Client: I want a binder for the site where a mostly nonpolar helix face, with a tyrosine and leucines, meets a strand carrying a glutamate and a loop rich in lysine and proline. One small surface therefore asks for greasy contact, hydrogen bonds and negative charge all at once. The target is the Transcriptional repressor from Microgenomates group, and the binder is a nanobody. Both are numbered sequentially along the chains shown.

Target sequence: MNLDLTLSSLRDKGYKITNVRKEVVGIFSKADKPLSAGEVHNILQTSGLSVNKTTVYRELVFLLKAGCLIEVNLKPKEISYESKDLMHHHHLVCETCGKVDNVTNCLAKELEEDVLKKKGFKISRHSLEFYGTCADCSKKA

Starting binder sequence: QVQLQESGGGLVQAGGSLRLSCAASGSTDILGRMGWYRQAPGKQREFVAISNLVTVKYAGSVKGRFTISRDNAKNTVYLQMNSLEPEDTAVYYCNVVDFGDDYWGQGTQVTVSA

Backbone model:
């Protein structure tokens, strides 16, 4: 997600770009992993924007409906959000500490191309998540 | 502080329909994940349906028969239950997850007679 291109696209569609909206788009333009609403709220607070929970949810709903974000279910009781442009990133979930990281899998694109070539089936989406133990938790033996 | 109140449970014959409601009070804010779980006698509580901010998910056993919806202006989540079967008999619980906080209703009984 590119910050300036996203803001320009939203303006072209007639949406107002408030300071909060610009900052939320900025958060996701820099993010390399899914973020929860609480994490977005904390980042905004740390950057000096005092917003309430409803404002955070309102901006997330807006960006989801505008097609800029997707909802990602990585934990049983917590939804996260990420840029739609990161859909081919696969998530690594530490079962010990709950840390979430990303890996990009170029082989998934090769598989999708091979399936289309061999079966004529055009894959529109896939979901692949990995669960295990992160490096930090593995070192604490 | 969020408080949840379920309503709409009751007794219905197989093939019938019920609509459950869960109203959240104590907050005017939009709530995050809202959902329904159920617990039959002697069984563990199981997932039925959830409504995220824009997407929904269903347990396989209820997909196509149950529909979850939400009204953020009223902080209310609904569960439309069609084509009810005796196996759907359970206490149905409303659940809300908001900024990591987990809230549960008291439950409403649904009984489906053969």
């Amino acid at each position: 997600m590119n910050l300036d291109l996203t803001l320009s696209s939203l303006r072209d569609k007639g949406y107002k770009i408030t300071n909060v909206r610009k900052e939320v788009v900025g958060i996701f333009s820099k993010a390399d992993k899914p973020l929860s609403a609480g994490e977005v709220h904390n980042i905004l607070q740390t950057s000096g924007l005092s917003v309430n929970k409803t404002t955070v949810y309102r901006e997330l709903v807006f960006l989801l409906k505008a097609g800029c974000l997707i909802e990602v279910n990585l934990k049983p009781k917590e939804i996260s959000y990420e840029s739609k442009d990161l859909m081919h990133h696969h998530h690594l979930v530490c079962e010990t500490c709950g840390k979430v990281d990303n890996v990009t899998n170029c082989l998934a694109k090769e598989l999708e191309e091979d399936v289309l070539k061999k079966k004529g089936f055009k894959i529109s989406r896939h979901s692949l998540e990995f669960y295990g133990t992160c490096a930090d938790c593995s070192k604490k033996a | 502080q969020v408080q949840l109140q379920e309503s709409g449970g009751g007794l219905v014959q197989a093939g019938g329909s019920l609509r459950l409601s869960c109203a959240a009070s104590g907050s005017t804010d939009i709530l995050g994940r809202m959902g329904w779980y159920r617990q039959a006698p002697g069984k563990q509580r199981e997932f039925v349906a959830i409504s995220n901010l824009v997407t929904v998910k269903y347990a396989g056993s209820v997909k196509g028969r149950f529909t979850i919806s939400r009204d953020n202006a009223k902080n209310t989540v609904y569960l439309q239950m069609n084509s009810l079967e005796p196996e759907d008999t359970a206490v149905y619980y409303c659940n809300v997850v908001d900024f990591g906080d987990d809230y549960w209703g008291q439950g409403t009984q649904v009984t489906v007679s053969a």

Consultant: Keep in mind that the structures and the effects on binding discussed here are all computed by a prediction model. They are reasonable guesses, and nothing has been measured.

Client: Start with V97T and D102E, both in CDR3. Do they undermine what the starting design already does well against the target?

Consultant: No, the pair is predicted to keep pace, so the start remains the running best. Binder Val97 packs on target Lys77, while Thr97 hydrogen-bonds to that lysine's backbone. Asp102 and Glu102 both form a salt bridge with Lys77, as expected when the negative charge is kept. Binder Asp98 loses its packing on target Tyr57.

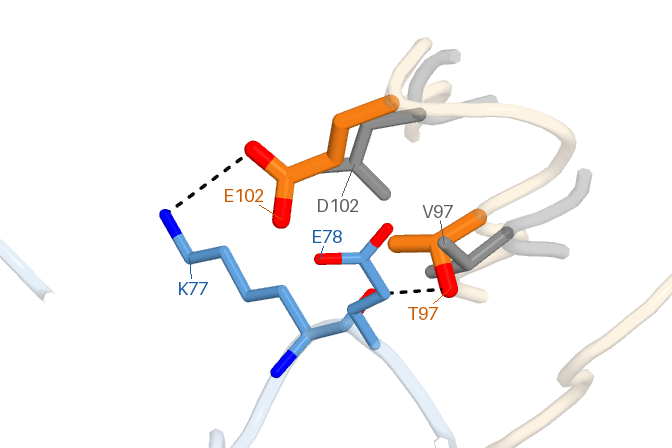
V97T and D102E near target Lys77 and Glu78, with the old side chains in gray, the new ones in orange and the target's residues in blue. Dashes in these pictures mark polar contacts in a single prediction; the text counts only contacts that most of the models share.

Client: Next, N52A in CDR2 with D98F in CDR3, on the starting design. Should I expect a boost in predicted binding?

Consultant: No, expect no real change; the start stays the running best. Binder Asn52 packs on target Glu71 and Ile79, and Ala52 keeps only Ile79. Asp98 hydrogen-bonds to target Tyr57, whereas Phe98 packs on Tyr57 and Lys53. Binder Arg33, Ile50 and Thr55 also gain contacts along the target's loop. The contacts don't explain why these gains bring no predicted benefit.

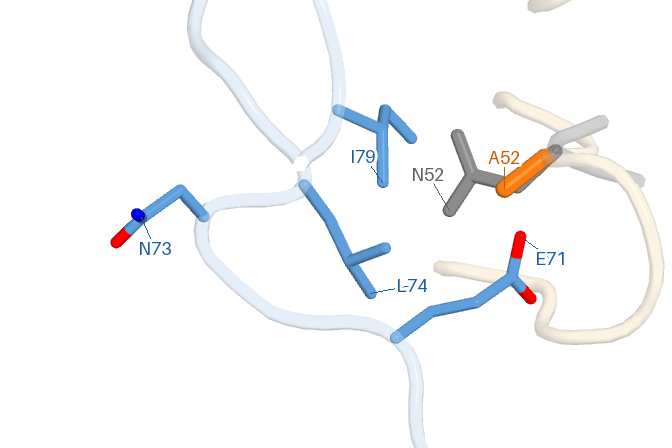
N52A beside target Glu71, Asn73, Leu74 and Ile79.

Client: If you have time, could you check whether V54A in CDR2 with F99I in CDR3 gives the target a stronger partner than the start?

Consultant: No, a far weaker one by prediction, so the start is kept. Binder Val54 packs on target Leu64, Lys65 and Glu71. Phe99 covers Ala37, Gly38, His41, Lys53, Val56 and Tyr57. With both changed, the model can't place the binder confidently. Both new side chains are smaller, which probably costs nonpolar contact, but the pair doesn't show which loss matters more.

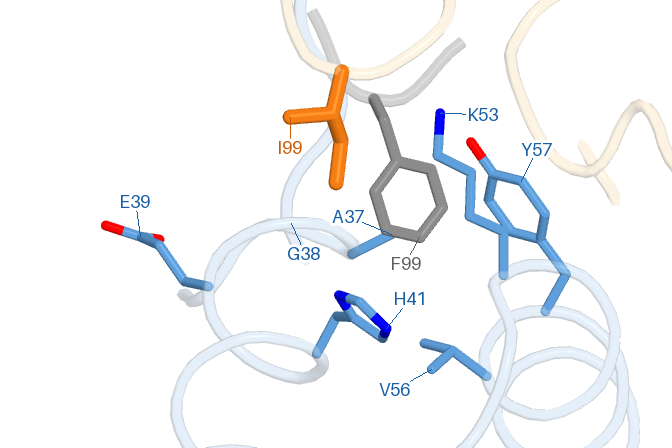
F99I, laid onto the earlier design's pose, with target Ala37, Gly38, Glu39, His41, Lys53, Val56 and Tyr57.

Client: Is the starting design with I30V in CDR1 and D102G in CDR3 predicted to be a weaker binder, or a stronger one?

Consultant: Weaker, most likely, so the start still stands. Binder Ile30 packs on target Thr54 and Tyr57, and Asp102 holds its salt bridge with Lys77. The variant has no reliable predicted pose. Gly102 has no charge to offer the lysine, a plausible part of the loss, though the slightly smaller Val30 may contribute too.

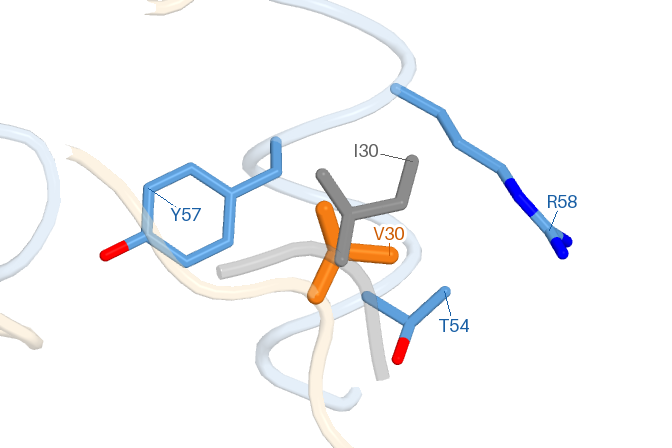
I30V beside target Thr54, Tyr57 and Arg58.

Client: What happens to predicted affinity for the target when N52A and D102E are introduced together into the start?

Consultant: Predicted affinity rises, and this design becomes the running best, carrying both changes forward. The contacts don't explain it. Ala52 only grazes target Glu71 and Leu74, and Glu102 packs on Lys77 without the salt bridge Asp102 had. Binder Thr55 gains packing on Leu74, but Asp29 and Asp98 lose theirs on Thr54 and Tyr57. The gain belongs to the pair, since neither change is tested alone.

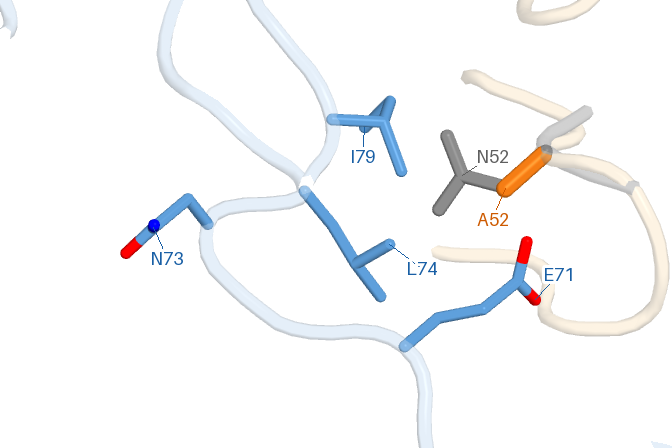
N52A beside target Glu71, Asn73, Leu74 and Ile79.

Client: Now R33M in CDR1 and A52G in CDR2, on that running best. Up, down, or flat?

Consultant: Flat, according to the prediction, so the running best is unchanged. Binder Arg33 hydrogen-bonds to the backbone of target Pro76 and packs on Ile79; Met33 packs on Pro76 instead. That nonpolar contact may make up for the lost hydrogen bond. At 52, alanine and glycine alike make only slight contact.

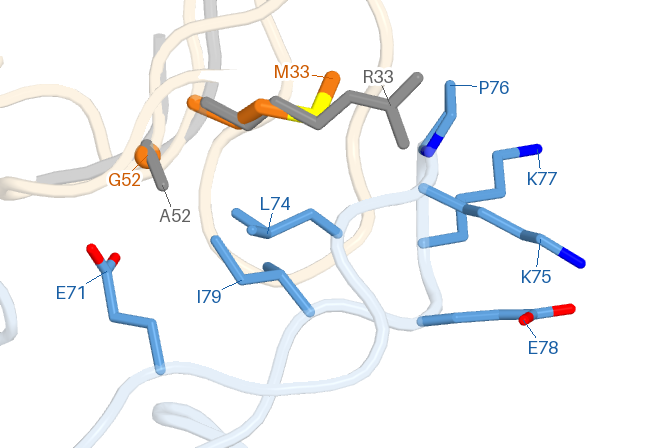
R33M and A52G near target Glu71, Leu74, Lys75, Pro76, Lys77, Glu78 and Ile79.

Client: Does T55K in CDR2 with E102W in CDR3 undermine what the running best does well?

Consultant: Yes, the pair is expected to weaken it, and it isn't kept. Binder Thr55 bonds to target Glu71 through both backbone and side chain, and packs on Leu74. Lys55 keeps the backbone bond and packs on Glu71, but loses the rest. Trp102 packs on Pro76 and Lys77, yet gives up the negative charge facing that lysine, which may hurt. The two effects can't be separated.

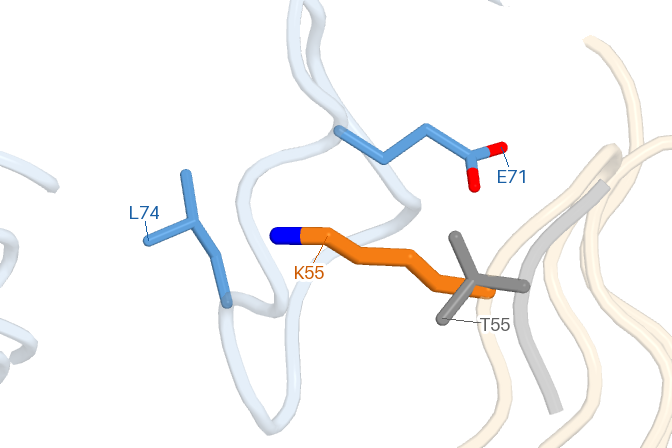
T55K beside target Glu71 and Leu74.

Client: Should I expect L31V in CDR1 and L53V in CDR2 to boost the running best?

Consultant: No, expect a large decline; the running best stays. Binder Leu53 packs on target Tyr57, Val61, Leu64 and Tyr81, and its backbone hydrogen-bonds to Glu71. Leu31 only brushes Tyr57. The variant gets no trustworthy pose. Valine is shorter than leucine and probably fills the nonpolar patch at 53 less well, although the pair doesn't prove that 53 is to blame.

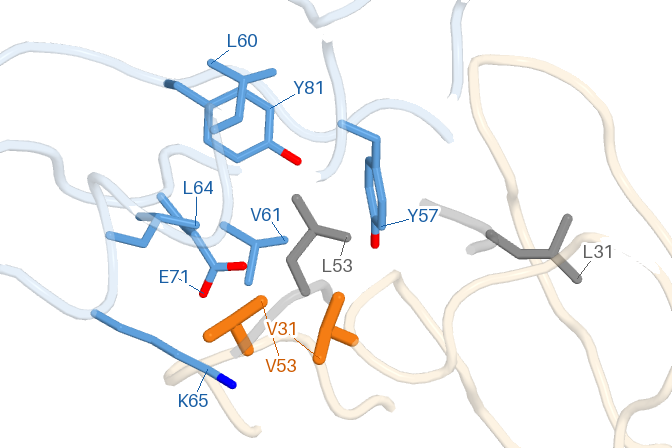
L53V and L31V with target Tyr57, Leu60, Val61, Leu64, Lys65, Glu71 and Tyr81.

Client: Could you check whether R33S in CDR1 with D98F in CDR3 makes a stronger partner than the running best?

Consultant: Yes, a much stronger one by prediction, and it becomes the running best with both changes. Ser33 gives up Arg33's hydrogen bond to the backbone of target Pro76 and merely touches Ile79. Phe98 trades Asp98's hydrogen bond to Tyr57 for packing on Tyr57 and Lys53. Binder Ile30 now packs on Arg58, while Ile50 and Val97 reach Pro76. The added nonpolar contact plausibly helps. D98F was level when paired with N52A, so it can't take the credit alone.

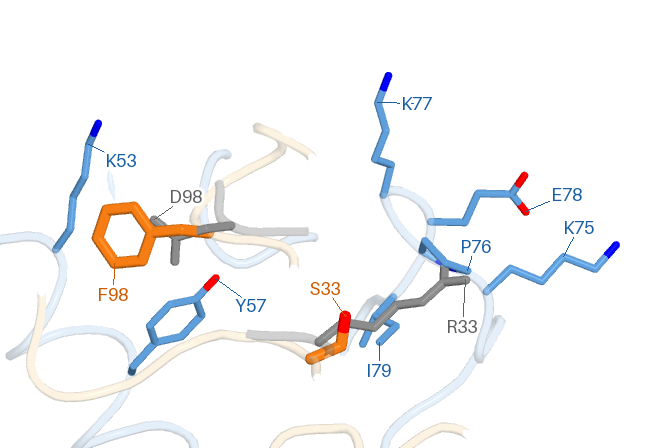
R33S and D98F near target Lys53, Tyr57, Lys75, Pro76, Lys77, Glu78 and Ile79.

Client: Is D29N with I30L, both in CDR1, predicted to give a weaker binder than this new running best, or a stronger one?

Consultant: Weaker, most likely, so neither is adopted. Binder Asp29 forms a salt bridge with target Arg58 and packs on Thr54; Asn29 just grazes Thr54. Leu30 keeps Ile30's packing on Tyr57 and Arg58. The lost negative charge at 29 is the likelier cause, though I30L isn't cleared.

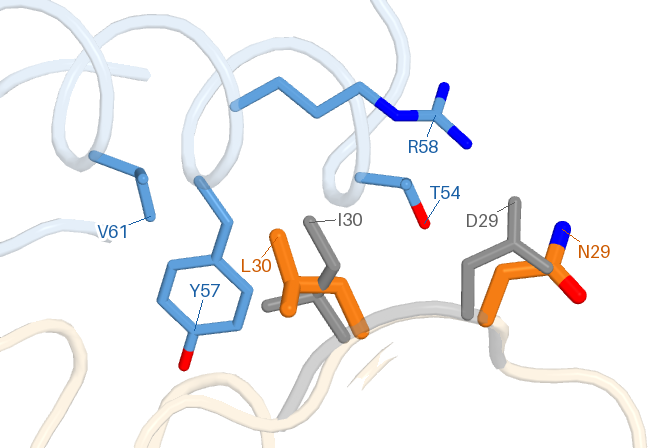
I30L and D29N beside target Thr54, Tyr57, Arg58 and Val61.

Client: What happens to predicted affinity when A52L in CDR2 and N95P in CDR3 go into the running best?

Consultant: Predicted affinity falls sharply, and the running best is retained. Binder Ala52 lightly touches target Glu71, Leu74 and Ile79, and Asn95 lightly touches Pro76. The variant's placement is too uncertain to read. Leu52 may be too bulky or Pro95 too rigid for its loop; these contacts can't decide between them.

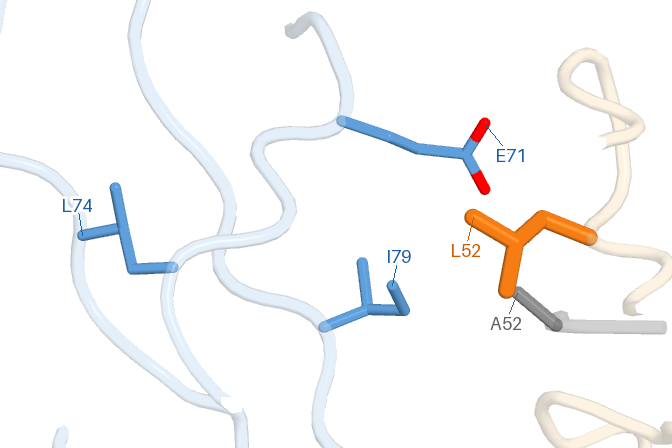
A52L beside target Glu71, Leu74 and Ile79.

Client: I50Y and L53H, both in CDR2: up, down, or flat?

Consultant: Down, and by a lot in the prediction, so the running best holds. The whole pose shifts. Tyr50 leaves target Pro76, hydrogen-bonds to Asn73 and packs on Ile79. His53 keeps the backbone bond to Glu71 and gains a hydrogen bond to Tyr81, but loses Leu53's packing on Tyr57, Leu60 and Leu64. Polar histidine probably suits that greasy patch less well, though I50Y may share the blame.

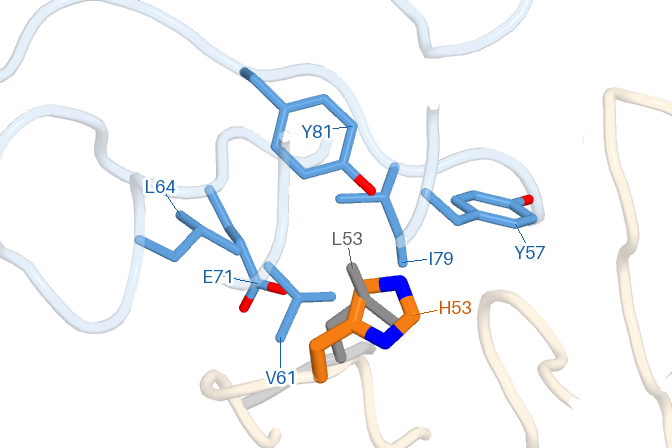
L53H, with the old binder laid onto the new pose, near target Tyr57, Val61, Leu64, Glu71, Ile79 and Tyr81.

Client: Does G32I in CDR1 with K57G in CDR2 undermine the running best?

Consultant: Yes, severely, by prediction, and it is dropped. Ile32 has no more than Gly32's faint contact with target Tyr57. Gly57 nearly loses Lys57's packing on Leu74, as expected without a side chain. Elsewhere, binder Ile30 loses Arg58, Leu53 loses Leu60, and Phe99 loses its backbone hydrogen bond to Tyr57. Which change drives this is unresolved.

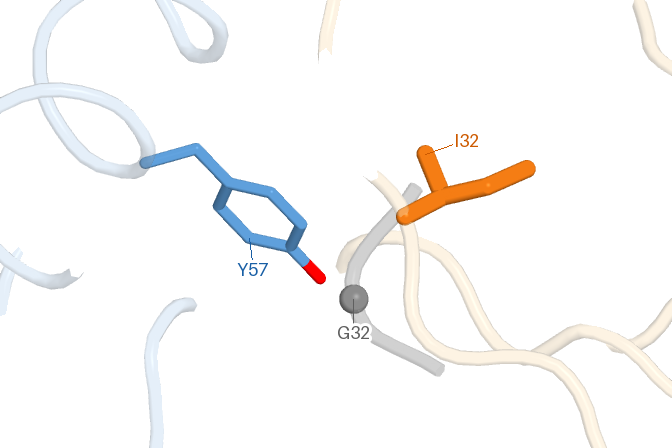
G32I beside target Tyr57.

Client: Should I expect a predicted boost from I30D in CDR1 and F99Y in CDR3?

Consultant: No, expect a steep decline; the running best stands. The pose moves, and Asp30 finds no steady contact with the target. Tyr99 packs on target Lys53, Thr54 and Tyr57 and hydrogen-bonds to Thr54, but loses Phe99's cover of Ala37, Gly38, His41 and Val56. Binder Asp29 also loses its salt bridge with Arg58. A charge at 30 in place of a nonpolar side chain probably hurts, but F99Y is not exonerated.

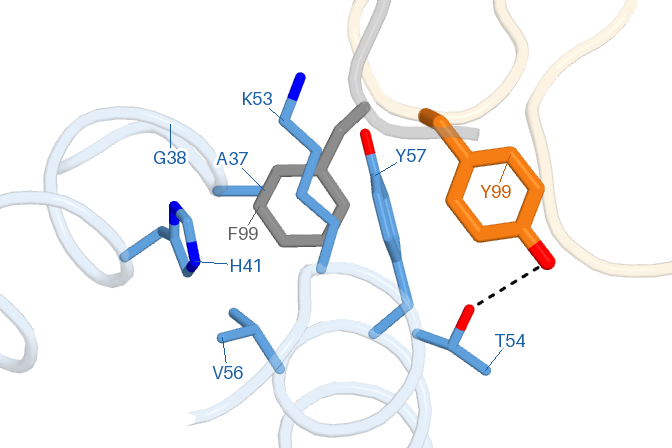
F99Y beside target Ala37, Gly38, His41, Lys53, Thr54, Val56 and Tyr57.

Client: Could you also check I30D with F99D against the running best? Is that a stronger partner?

Consultant: No, a far weaker one is predicted, and nothing is carried forward. Ile30 packs on target Tyr57 and Arg58, and Phe99 on its broad helix patch. With aspartate at both positions the model finds no dependable pose. Two charges replacing two nonpolar side chains plausibly explain that, without saying which matters more.

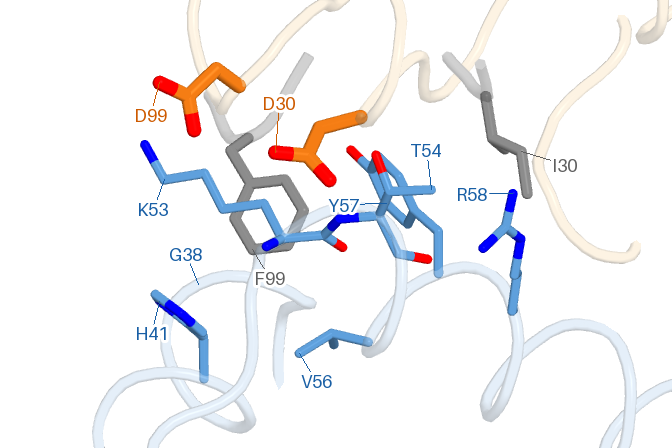
F99D and I30D, laid onto the earlier design's pose, near target Gly38, His41, Lys53, Thr54, Val56, Tyr57 and Arg58.

Client: Is L31F in CDR1 with K57R in CDR2 predicted to be a weaker binder than the running best, or a stronger one?

Consultant: Stronger, most likely, and both changes enter the new running best. Binder Arg57 keeps Lys57's packing on target Leu74 and adds a side-chain hydrogen bond to that residue's backbone, which may help. Phe31 touches Tyr57 as slightly as Leu31 did. Binder Gly32 gains a backbone hydrogen bond to Tyr57, while Ile30 loses Arg58. The pair shares the credit.

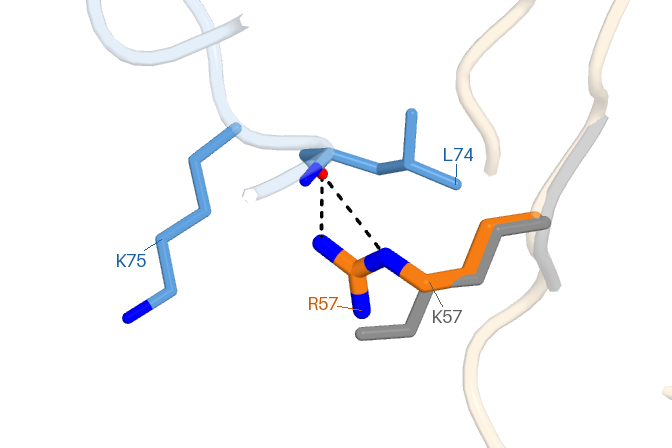
K57R beside target Leu74 and Lys75.

Client: And what happens to predicted affinity with I50P in CDR2 and G100S in CDR3?

Consultant: It is predicted to fall far, so the running best is untouched. Binder Ile50 packs on target Leu74, Lys75 and Pro76; Gly100 barely meets Lys77. No confident pose emerges for the variant. Proline's rigidity may disturb the loop at 50, but G100S is not ruled out.

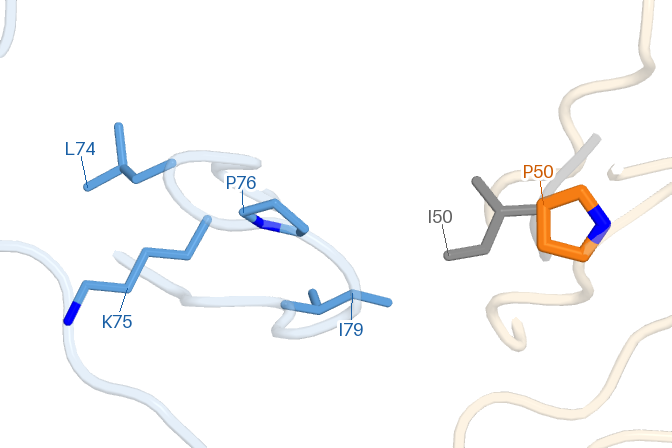
I50P beside target Leu74, Lys75, Pro76 and Ile79.

Client: Which design comes out best overall, then?

Consultant: The one carrying L31F, R33S, N52A, K57R, D98F and D102E, predicted to be a far better binder than the start.

Final binder sequence: QVQLQESGGGLVQAGGSLRLSCAASGSTDIFGSMGWYRQAPGKQREFVAISALVTVRYAGSVKGRFTISRDNAKNTVYLQMNSLEPEDTAVYYCNVVFFGDEYWGQGTQVTVSA

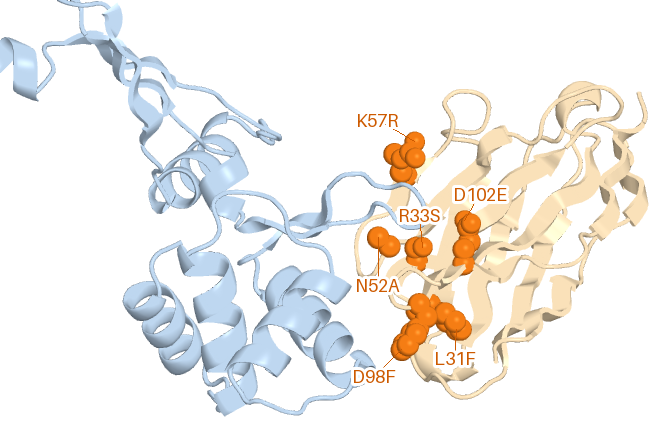
The whole final complex, with the target in pale blue, the binder in pale orange and the side chains that differ from the start as orange spheres.

Client: So what does this target want from a binder?

Consultant: The predictions favor nonpolar side chains at the core. Keep Phe99 against the helix patch around target Tyr57, and Leu53 across Tyr57, Leu60, Val61, Leu64 and Tyr81. Every replacement tried at either position sits in a pair predicted to be far weaker. Ile30, Ile50 and Val54 also look worth keeping, and Phe98 adds aromatic contact with Tyr57 and Lys53.

Around that core, match charge and polarity. Asp29 suits target Arg58, an acid at 102 suits Lys77, Thr55 suits Glu71, and Arg57 suits the backbone of Leu74. Keep 52 small: alanine and glycine are tolerated, while leucine appears only in a failing pair. Position 33 looks forgiving.

Avoid aspartate at 30 or 99, shorter or polar side chains at 53, and, more tentatively, proline at 50 or 95 and bulk at 32. Because the changes were made in pairs, the blame for any single one remains an inference.